Interviewer: The target is a nuclear transport factor 2 family protein from Hanstruepera, and the binder is a 91-residue minibinder. Here are the two starting sequences.
Target: MTRILLLVAIIISSTAIGQTDETKNVQAAIDTFFEGFHKGDTVLMKTVMMGKFPTQSTYRNKEGKDIIQTGDSNDLLQAIAKRTADQKWDERLLDYVIKVDGNMASAWTPYEFWFNGNFSHCGVNSFQLFHDNGQWKIVYLIDSRRRSDCEANKG
Starting binder: QKKSDLLKSFRLEMAFLQRMDNLYKSIGDEELKEKFQKAMSELVGSSDDPKDVIAENAEQLKKAGFSDEEVEKFAKSLKEAVEEVEKELAQ

Backbone model:
Amino acid sequence: MTRILLLVAIIISSTAIGQTDETKNVQAAIDTFFEGFHKGDTVLMKTVMMGKFPTQSTYRNKEGKDIIQTGDSNDLLQAIAKRTADQKWDERLLDYVIKVDGNMASAWTPYEFWFNGNFSHCGVNSFQLFHDNGQWKIVYLIDSRRRSDCEANKG
Amino acid sequence: QKKSDLLKSFRLEMAFLQRMDNLYKSIGDEELKEKFQKAMSELVGSSDDPKDVIAENAEQLKKAGFSDEEVEKFAKSLKEAVEEVEKELAQ
Repeated sequence: MTRILLLVAIIISSTAIGQTDETKNVQAAIDTFFEGFHKGDTVLMKTVMMGKFPTQSTYRNKEGKDIIQTGDSNDLLQAIAKRTADQKWDERLLDYVIKVDGNMASAWTPYEFWFNGNFSHCGVNSFQLFHDNGQWKIVYLIDSRRRSDCEANKG
Repeated sequence: QKKSDLLKSFRLEMAFLQRMDNLYKSIGDEELKEKFQKAMSELVGSSDDPKDVIAENAEQLKKAGFSDEEVEKFAKSLKEAVEEVEKELAQ
């Protein structure tokens, strides 16, 4: 009696390629946002922003109290529009951790902020995005910021 | 129109960084310039009360070897930056 081993060649059709493509598209939206930020180009930034949205920033003050500050994306755009060419804002993204679920995405981007070639602070950006008619757009941004325990100033 | 704490904090940080960069570019002594550059990330306190930030930066400049006159001039420059930002945001 011949024992027939049925080898099912399961070609698992993975959506990983689709997810990888959307991961890259989310990253591209974040890169476009920071290209505009670095250049003071608010028109470019708006192409990847979903209208007016909340923005927040967190830090620990010198008394050791945890603080959260709240604004909106129009306040951010106003501040960036005042940038002059002799102010080189350089937010360096150290990593991208991106999760996509259908038309929603989250991006975790550790960063360093450098001004005119000098280190300022580090932290993490947390972006939330929506896939709006084929284009990823930011709907929320919160960051953390600190001056200690940064790669740039280990010590 | 509502002023956000975040907008004010961001504008103050950029103004302080600009005044610190202006000081950096004005330093002729290369050893002092290197000391300032190393400490510059610790001189910026965008998150704190502007008066405390100015005082902390003044103390760090003294430790880095700046004269009392240079420190006072820099502290005045930072106070002027605070006034400019506050005036701008009041409009």
Where do they meet?

Designer: Mostly along the binder's helix 1. Its Phe10, Met14 and Leu17 lie on a greasy patch of the target made by Phe37, Ala79, Trp89, Phe113 and Phe115. Nearer the start of that helix, Leu6 covers the target's Thr55, Gln56, Gln69, Thr70 and Gly71. Polar residues surround this core, and the binder's loop after helix 2 reaches the target's Arg145 and Arg147. All of this, structures and outcomes alike, is computed by a prediction model rather than measured, so real binding may differ.

Interviewer: The first candidate carries S9D and D21L, both on helix 1. How does it compare with the template, which for now is the starting design?

Designer: It scores far below, and the template stays. Ser9 hydrogen-bonds to the target's Gln69 and Arg145, while Asp21 hydrogen-bonds to the target's Asn116. With both substitutions in place, the model no longer settles on a trustworthy arrangement, so there are no new contacts to read. One likely factor is that leucine cannot replace aspartate's hydrogen bond to Asn116, but the two changes can't be separated.

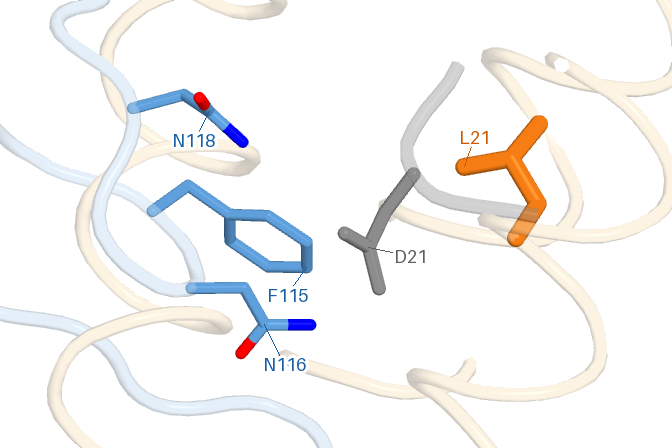
D21L beside the target's Phe115, Asn116 and Asn118, with the old side chain in gray, the new one in orange and the target's residues in blue. The close-ups each come from a single predicted structure, whose polar contacts are dashed; the text goes by what most predictions agree on, which may be fewer bonds.

Interviewer: Next, F10Q with Q18I, again on helix 1. One greasy residue turns polar and one polar residue turns greasy.

Designer: That pair comes out level with the template, which is kept. Phe10 packs against the target's Phe37, Ala79 and Trp89, whereas Gln10 only grazes Asp75 and Ala79. Ile18 keeps glutamine's contact with the target's Phe115 but loses its hydrogen bond to Gln87. The binder also shifts, and its Glu13 gains a salt bridge with the target's Arg145. New polar contacts like that one may offset the lost packing.

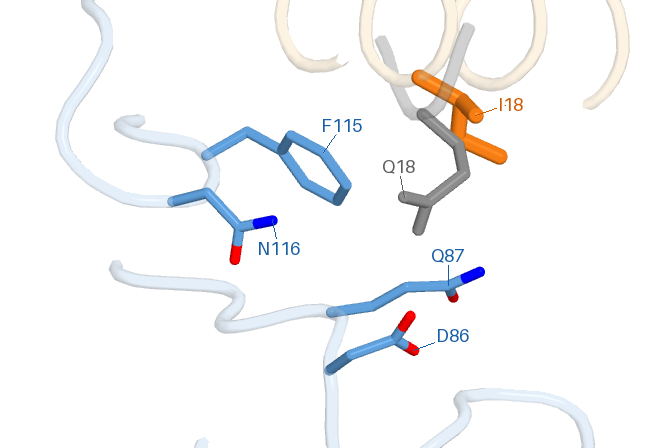
Q18I near the target's Asp86, Gln87, Phe115 and Asn116.

Interviewer: Then L6I and L17I, which swap two helix 1 leucines for their isomer.

Designer: The candidate scores below the template. Ile6 loses touch with the target's Thr55 and Gly71, though it picks up Ser57. Ile17 holds on to the target's Phe115 and Ser120 but lets go of Phe113. Size and greasiness hardly change here, so the different branching probably fits less well. Which position matters more is open.

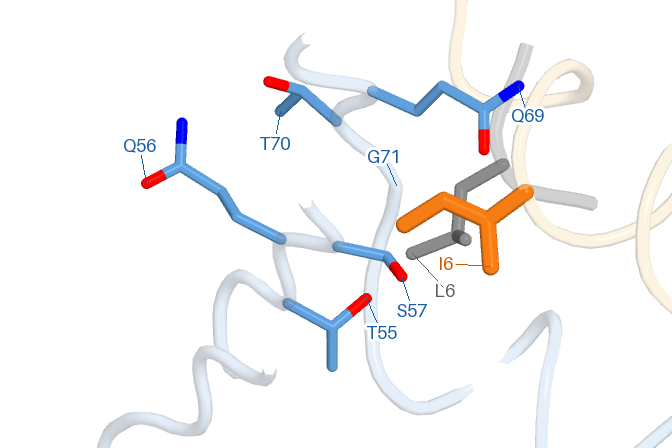
L6I against the target's Thr55, Gln56, Ser57, Gln69, Thr70 and Gly71.

Interviewer: What about arginine at two neighboring helix 1 positions, L6R and S9R?

Designer: Below the template again. Arg6 still lies on the target's Gln69, Thr70 and Gly71, but it gives up Thr55 and Gln56. Arg9 trades serine's hydrogen bonds to Gln69 and Arg145 for a hydrogen bond to the target's Tyr59 and packing on Tyr59 and Gln69. It also sits close to the target's Arg145, and two positive charges repel, which is a plausible part of the cost.

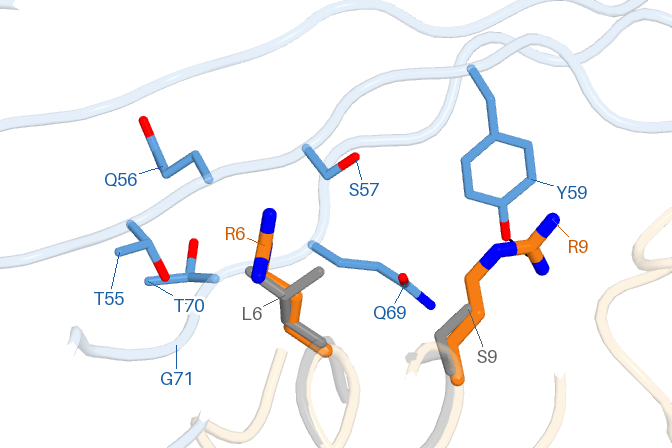
L6R and S9R near the target's Thr55, Gln56, Ser57, Tyr59, Gln69, Thr70 and Gly71.

Interviewer: The following candidate has L7F and R11K, still on helix 1.

Designer: It falls below the template, even though Phe7 makes more contacts than Leu7 did. The leucine packs only on the target's Asp75. The phenylalanine reaches Tyr59, His121, Arg145, Arg146 and Arg147, but the whole binder moves to a different pose. Meanwhile Lys11 has no lasting contact, where Arg11 had packed on the target's Ala79 and Lys82. Perhaps the larger ring at position 7 doesn't fit the original pose, though the lysine may share the blame.

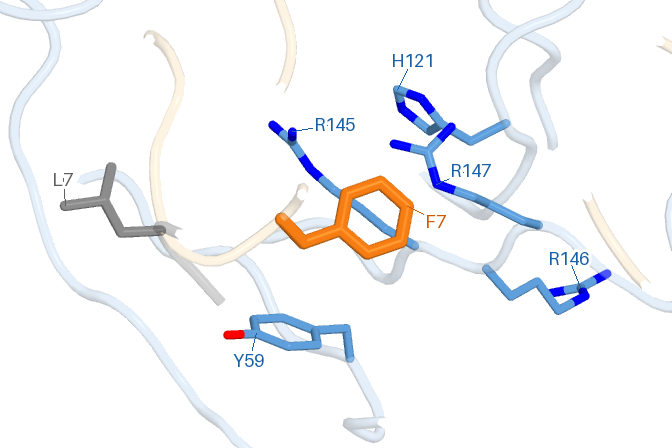
L7F near the target's Tyr59, His121, Arg145, Arg146 and Arg147.

Interviewer: Now a single substitution, L17F, in the middle of the greasy patch.

Designer: This one scores below the template too. Phe17 keeps the target's Phe115 and Ser120 but loses Phe113, and the binder's Arg11 slips off the target's Ala79. The ring is probably too big for the space the leucine fills.

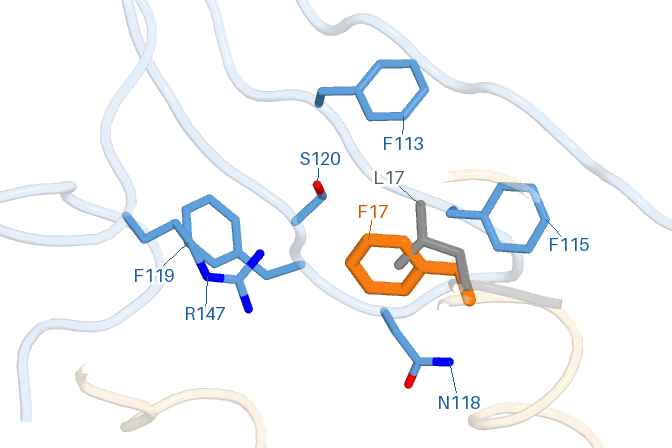
L17F among the target's Phe113, Phe115, Asn118, Phe119, Ser120 and Arg147.

Interviewer: And M14Y, one turn earlier on the same helix?

Designer: Its score is below the template's, although the new residue itself loses nothing. Tyr14 keeps the target's Trp89 and Phe113 and adds Ala79. The change shows up next door: the binder's Phe10 leaves Trp89 for the target's Asp75 and Leu76. The bulkier tyrosine may be crowding Phe10 out of its place.

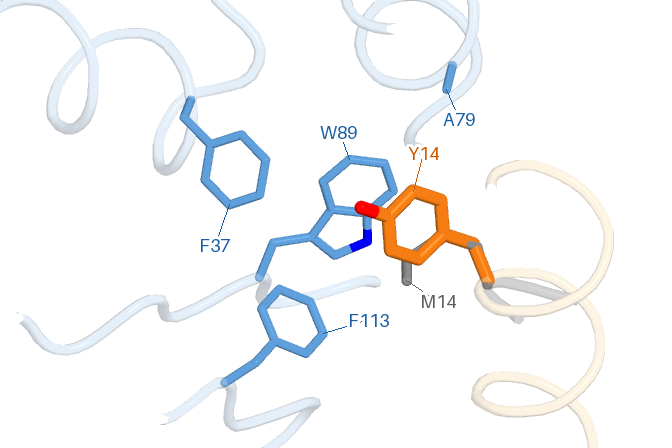
M14Y near the target's Phe37, Ala79, Trp89 and Phe113.

Interviewer: M20I and S46Y come next. Position 20 is on helix 1, and position 46 is in the loop after helix 2.

Designer: That candidate scores above the template and replaces it, so Ile20 and Tyr46 are carried forward. Position 20 has no steady contact with the target before or after. Ser46 makes one hydrogen bond, to the target's Arg145. Tyr46 packs on Tyr59, Arg145, Arg146 and Arg147, and its backbone pairs with that of the target's Lys62. A broad aromatic ring can lie well against arginine side chains, which may help, but this test alone can't divide the credit between the two.

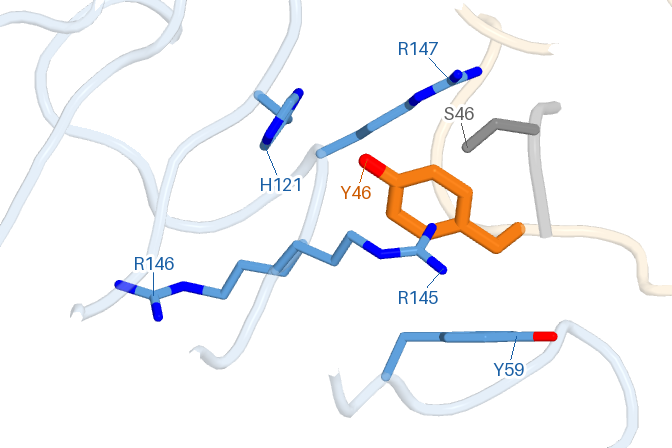
S46Y near the target's Tyr59, His121, Arg145, Arg146 and Arg147.

Interviewer: On that new template, R11K returns, this time with G45N in the loop.

Designer: Far below the template. Arg11 packs on the target's Ala79 and Lys82, with its charge close to that of Lys82. Lys11 loses the packing and keeps only the unfavorable closeness of charge. Asn45 packs on the target's Lys62, where Gly45 had brushed Lys62 and Arg147. Losing arginine's packing probably hurts, but the contacts don't fully explain so large a drop, and Asn45 may contribute.

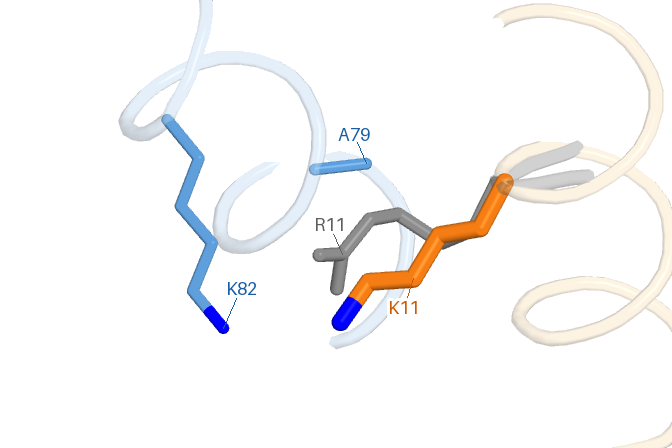
R11K beside the target's Ala79 and Lys82.

Interviewer: I27V trims one carbon near the end of helix 1. What does that do?

Designer: It lifts the score above the template's, so Val27 joins Ile20 and Tyr46 in a new template. Neither isoleucine nor valine has a steady contact with the target here. Elsewhere, the binder's Leu17 regains the target's Phe113, while Tyr24 and Lys33 both reach Asn118. Some loop contacts disappear, including Val44's backbone hydrogen bond to Lys62. The effect must be indirect, and the contacts don't show how it arises.

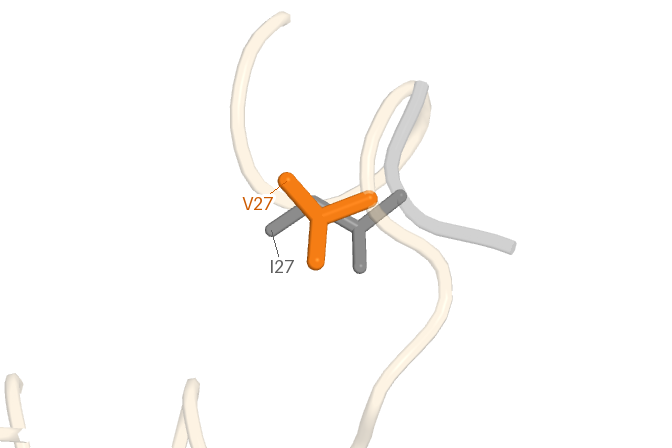
I27V on the binder's helix 1, with no target residue close enough to be drawn.

Interviewer: Two tryptophans now: M40W on helix 2 and E56W on helix 3.

Designer: The result is far below the template. Trp40 does gain contacts, packing on the target's Asn118 and hydrogen-bonding to the backbone of Phe119, where Met40 had only skimmed Arg147. Glu56, however, forms a salt bridge with the target's Arg147, and Trp56 has no steady contact at all. Losing that pair of opposite charges is a likely cost, though Trp40 can't be cleared.

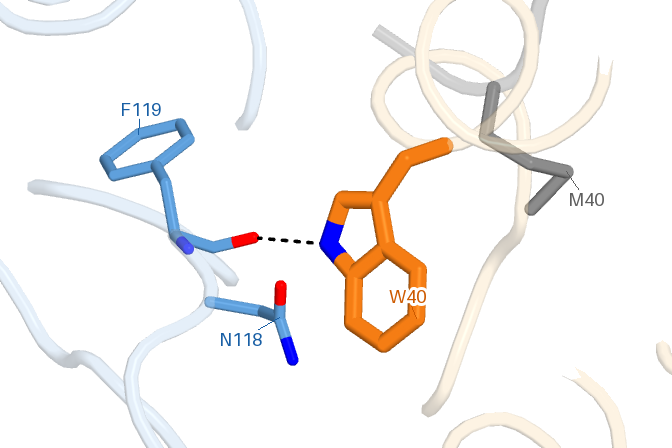
M40W near the target's Asn118 and Phe119.

Interviewer: D5W puts another tryptophan at the start of helix 1, on its own.

Designer: Also far below. Asp5 hardly meets the target's Gln69, and Trp5 packs on it properly. But the neighboring Leu6 then loses the target's Gln56, Gln69 and Thr70. The large ring probably takes space that Leu6 was using.

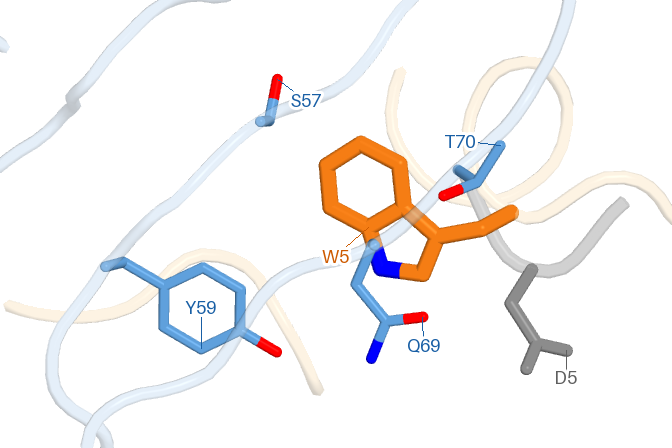
D5W near the target's Ser57, Tyr59, Gln69 and Thr70.

Interviewer: The same position is changed again in D5H, together with E13Q further along the helix.

Designer: The pair scores far below the template. His5 touches the target's Gln69 as lightly as Asp5 does. Gln13 exchanges glutamate's hydrogen bond to the target's His121 for one to Arg147. Around them, the binder's Leu6 loses Gln56 and Phe10 loses Trp89. Both substitutions remove a negative charge from a binder surface near the target's arginines, which may weaken the attraction, but neither can be blamed alone.

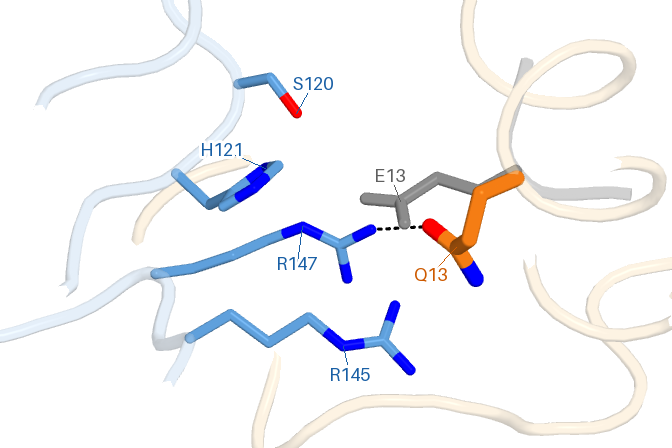
E13Q near the target's Ser120, His121, Arg145 and Arg147.

Interviewer: Y46V revisits the loop, replacing the tyrosine the template now carries.

Designer: The score is level with the template's, and the tyrosine stays. Val46 gives up all three arginines, Arg145, Arg146 and Arg147. It keeps the target's Tyr59 and the backbone pairing with Arg60 and Lys62. That pairing may matter more than the ring, so the earlier gain can't be pinned firmly on tyrosine's arginine contacts.

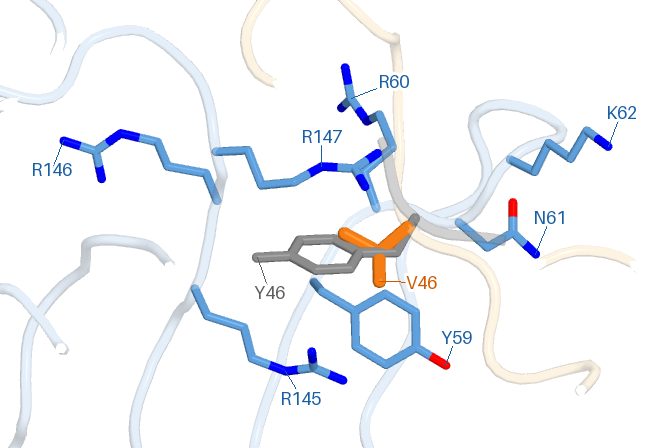
Y46V near the target's Tyr59, Arg60, Asn61, Lys62, Arg145, Arg146 and Arg147.

Interviewer: And F10Y with M14E, both facing the greasy patch?

Designer: Below the template. Tyr10 loses the target's Phe37 and Trp89, packing instead on Asp75, Leu76 and Ala79. Glu14 gains a hydrogen bond to the target's Gln87 and still lies on Trp89, but it leaves Phe113 and Phe115. A charged side chain suits such greasy surroundings poorly, which probably contributes.

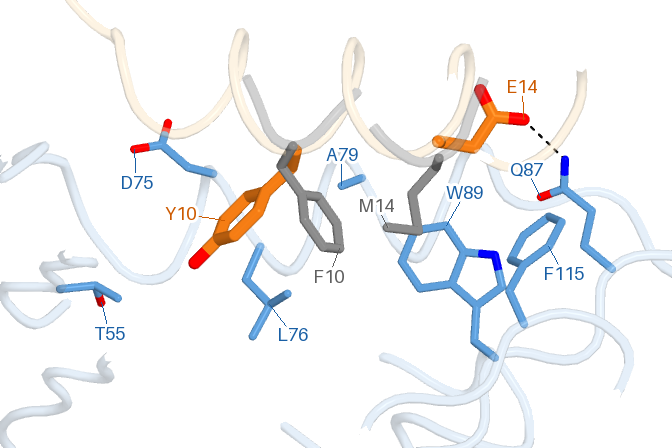
F10Y and M14E near the target's Thr55, Asp75, Leu76, Ala79, Gln87, Trp89 and Phe115.

Interviewer: So which design stands as the overall best?

Designer: The template set by I27V, which differs from the starting design by M20I, S46Y and I27V. It scores far above the start, and its predicted interface is confident.
Final binder: QKKSDLLKSFRLEMAFLQRIDNLYKSVGDEELKEKFQKAMSELVGYSDDPKDVIAENAEQLKKAGFSDEEVEKFAKSLKEAVEEVEKELAQ

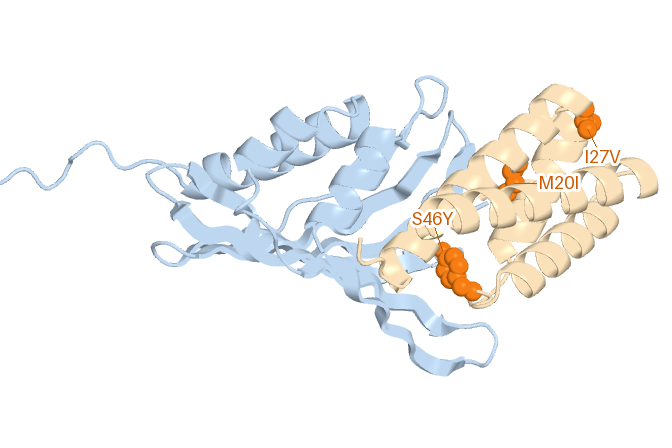
The whole complex, with the target in pale blue, the binder in pale orange and the changed side chains Ile20, Val27 and Tyr46 as orange spheres.

Interviewer: What does this target want from a binder?

Designer: The predictions favor a greasy stripe on helix 1 with closely fitted sizes. Leucine suits position 17, where phenylalanine alone scores lower, and methionine suits position 14, where tyrosine alone does. Leucine also looks best at position 6, though its replacements were only tried in pairs. Phe10 is less settled: glutamine came out level in a shifted pose, and tyrosine lower, each with a partner.

Around that stripe, the predictions favor keeping Asp5 small, since tryptophan there costs a lot. They also lean towards Ser9, Arg11, Glu13, Asp21 and Glu56, with less certainty because every test of these came in a pair. In the loop, position 46 accepts tyrosine or valine equally, as long as the backbone pairing holds.

What to avoid, on this evidence, is extra bulk beside Leu6 or Phe10, charge against the target's Trp89, Phe113 and Phe115, and probably added positive charge near its Arg145. More contact at one residue is no guarantee: Phe7, Tyr14 and Trp5 all gained some in candidates that scored lower. And I27V is a reminder that a residue touching nothing on the target can still matter.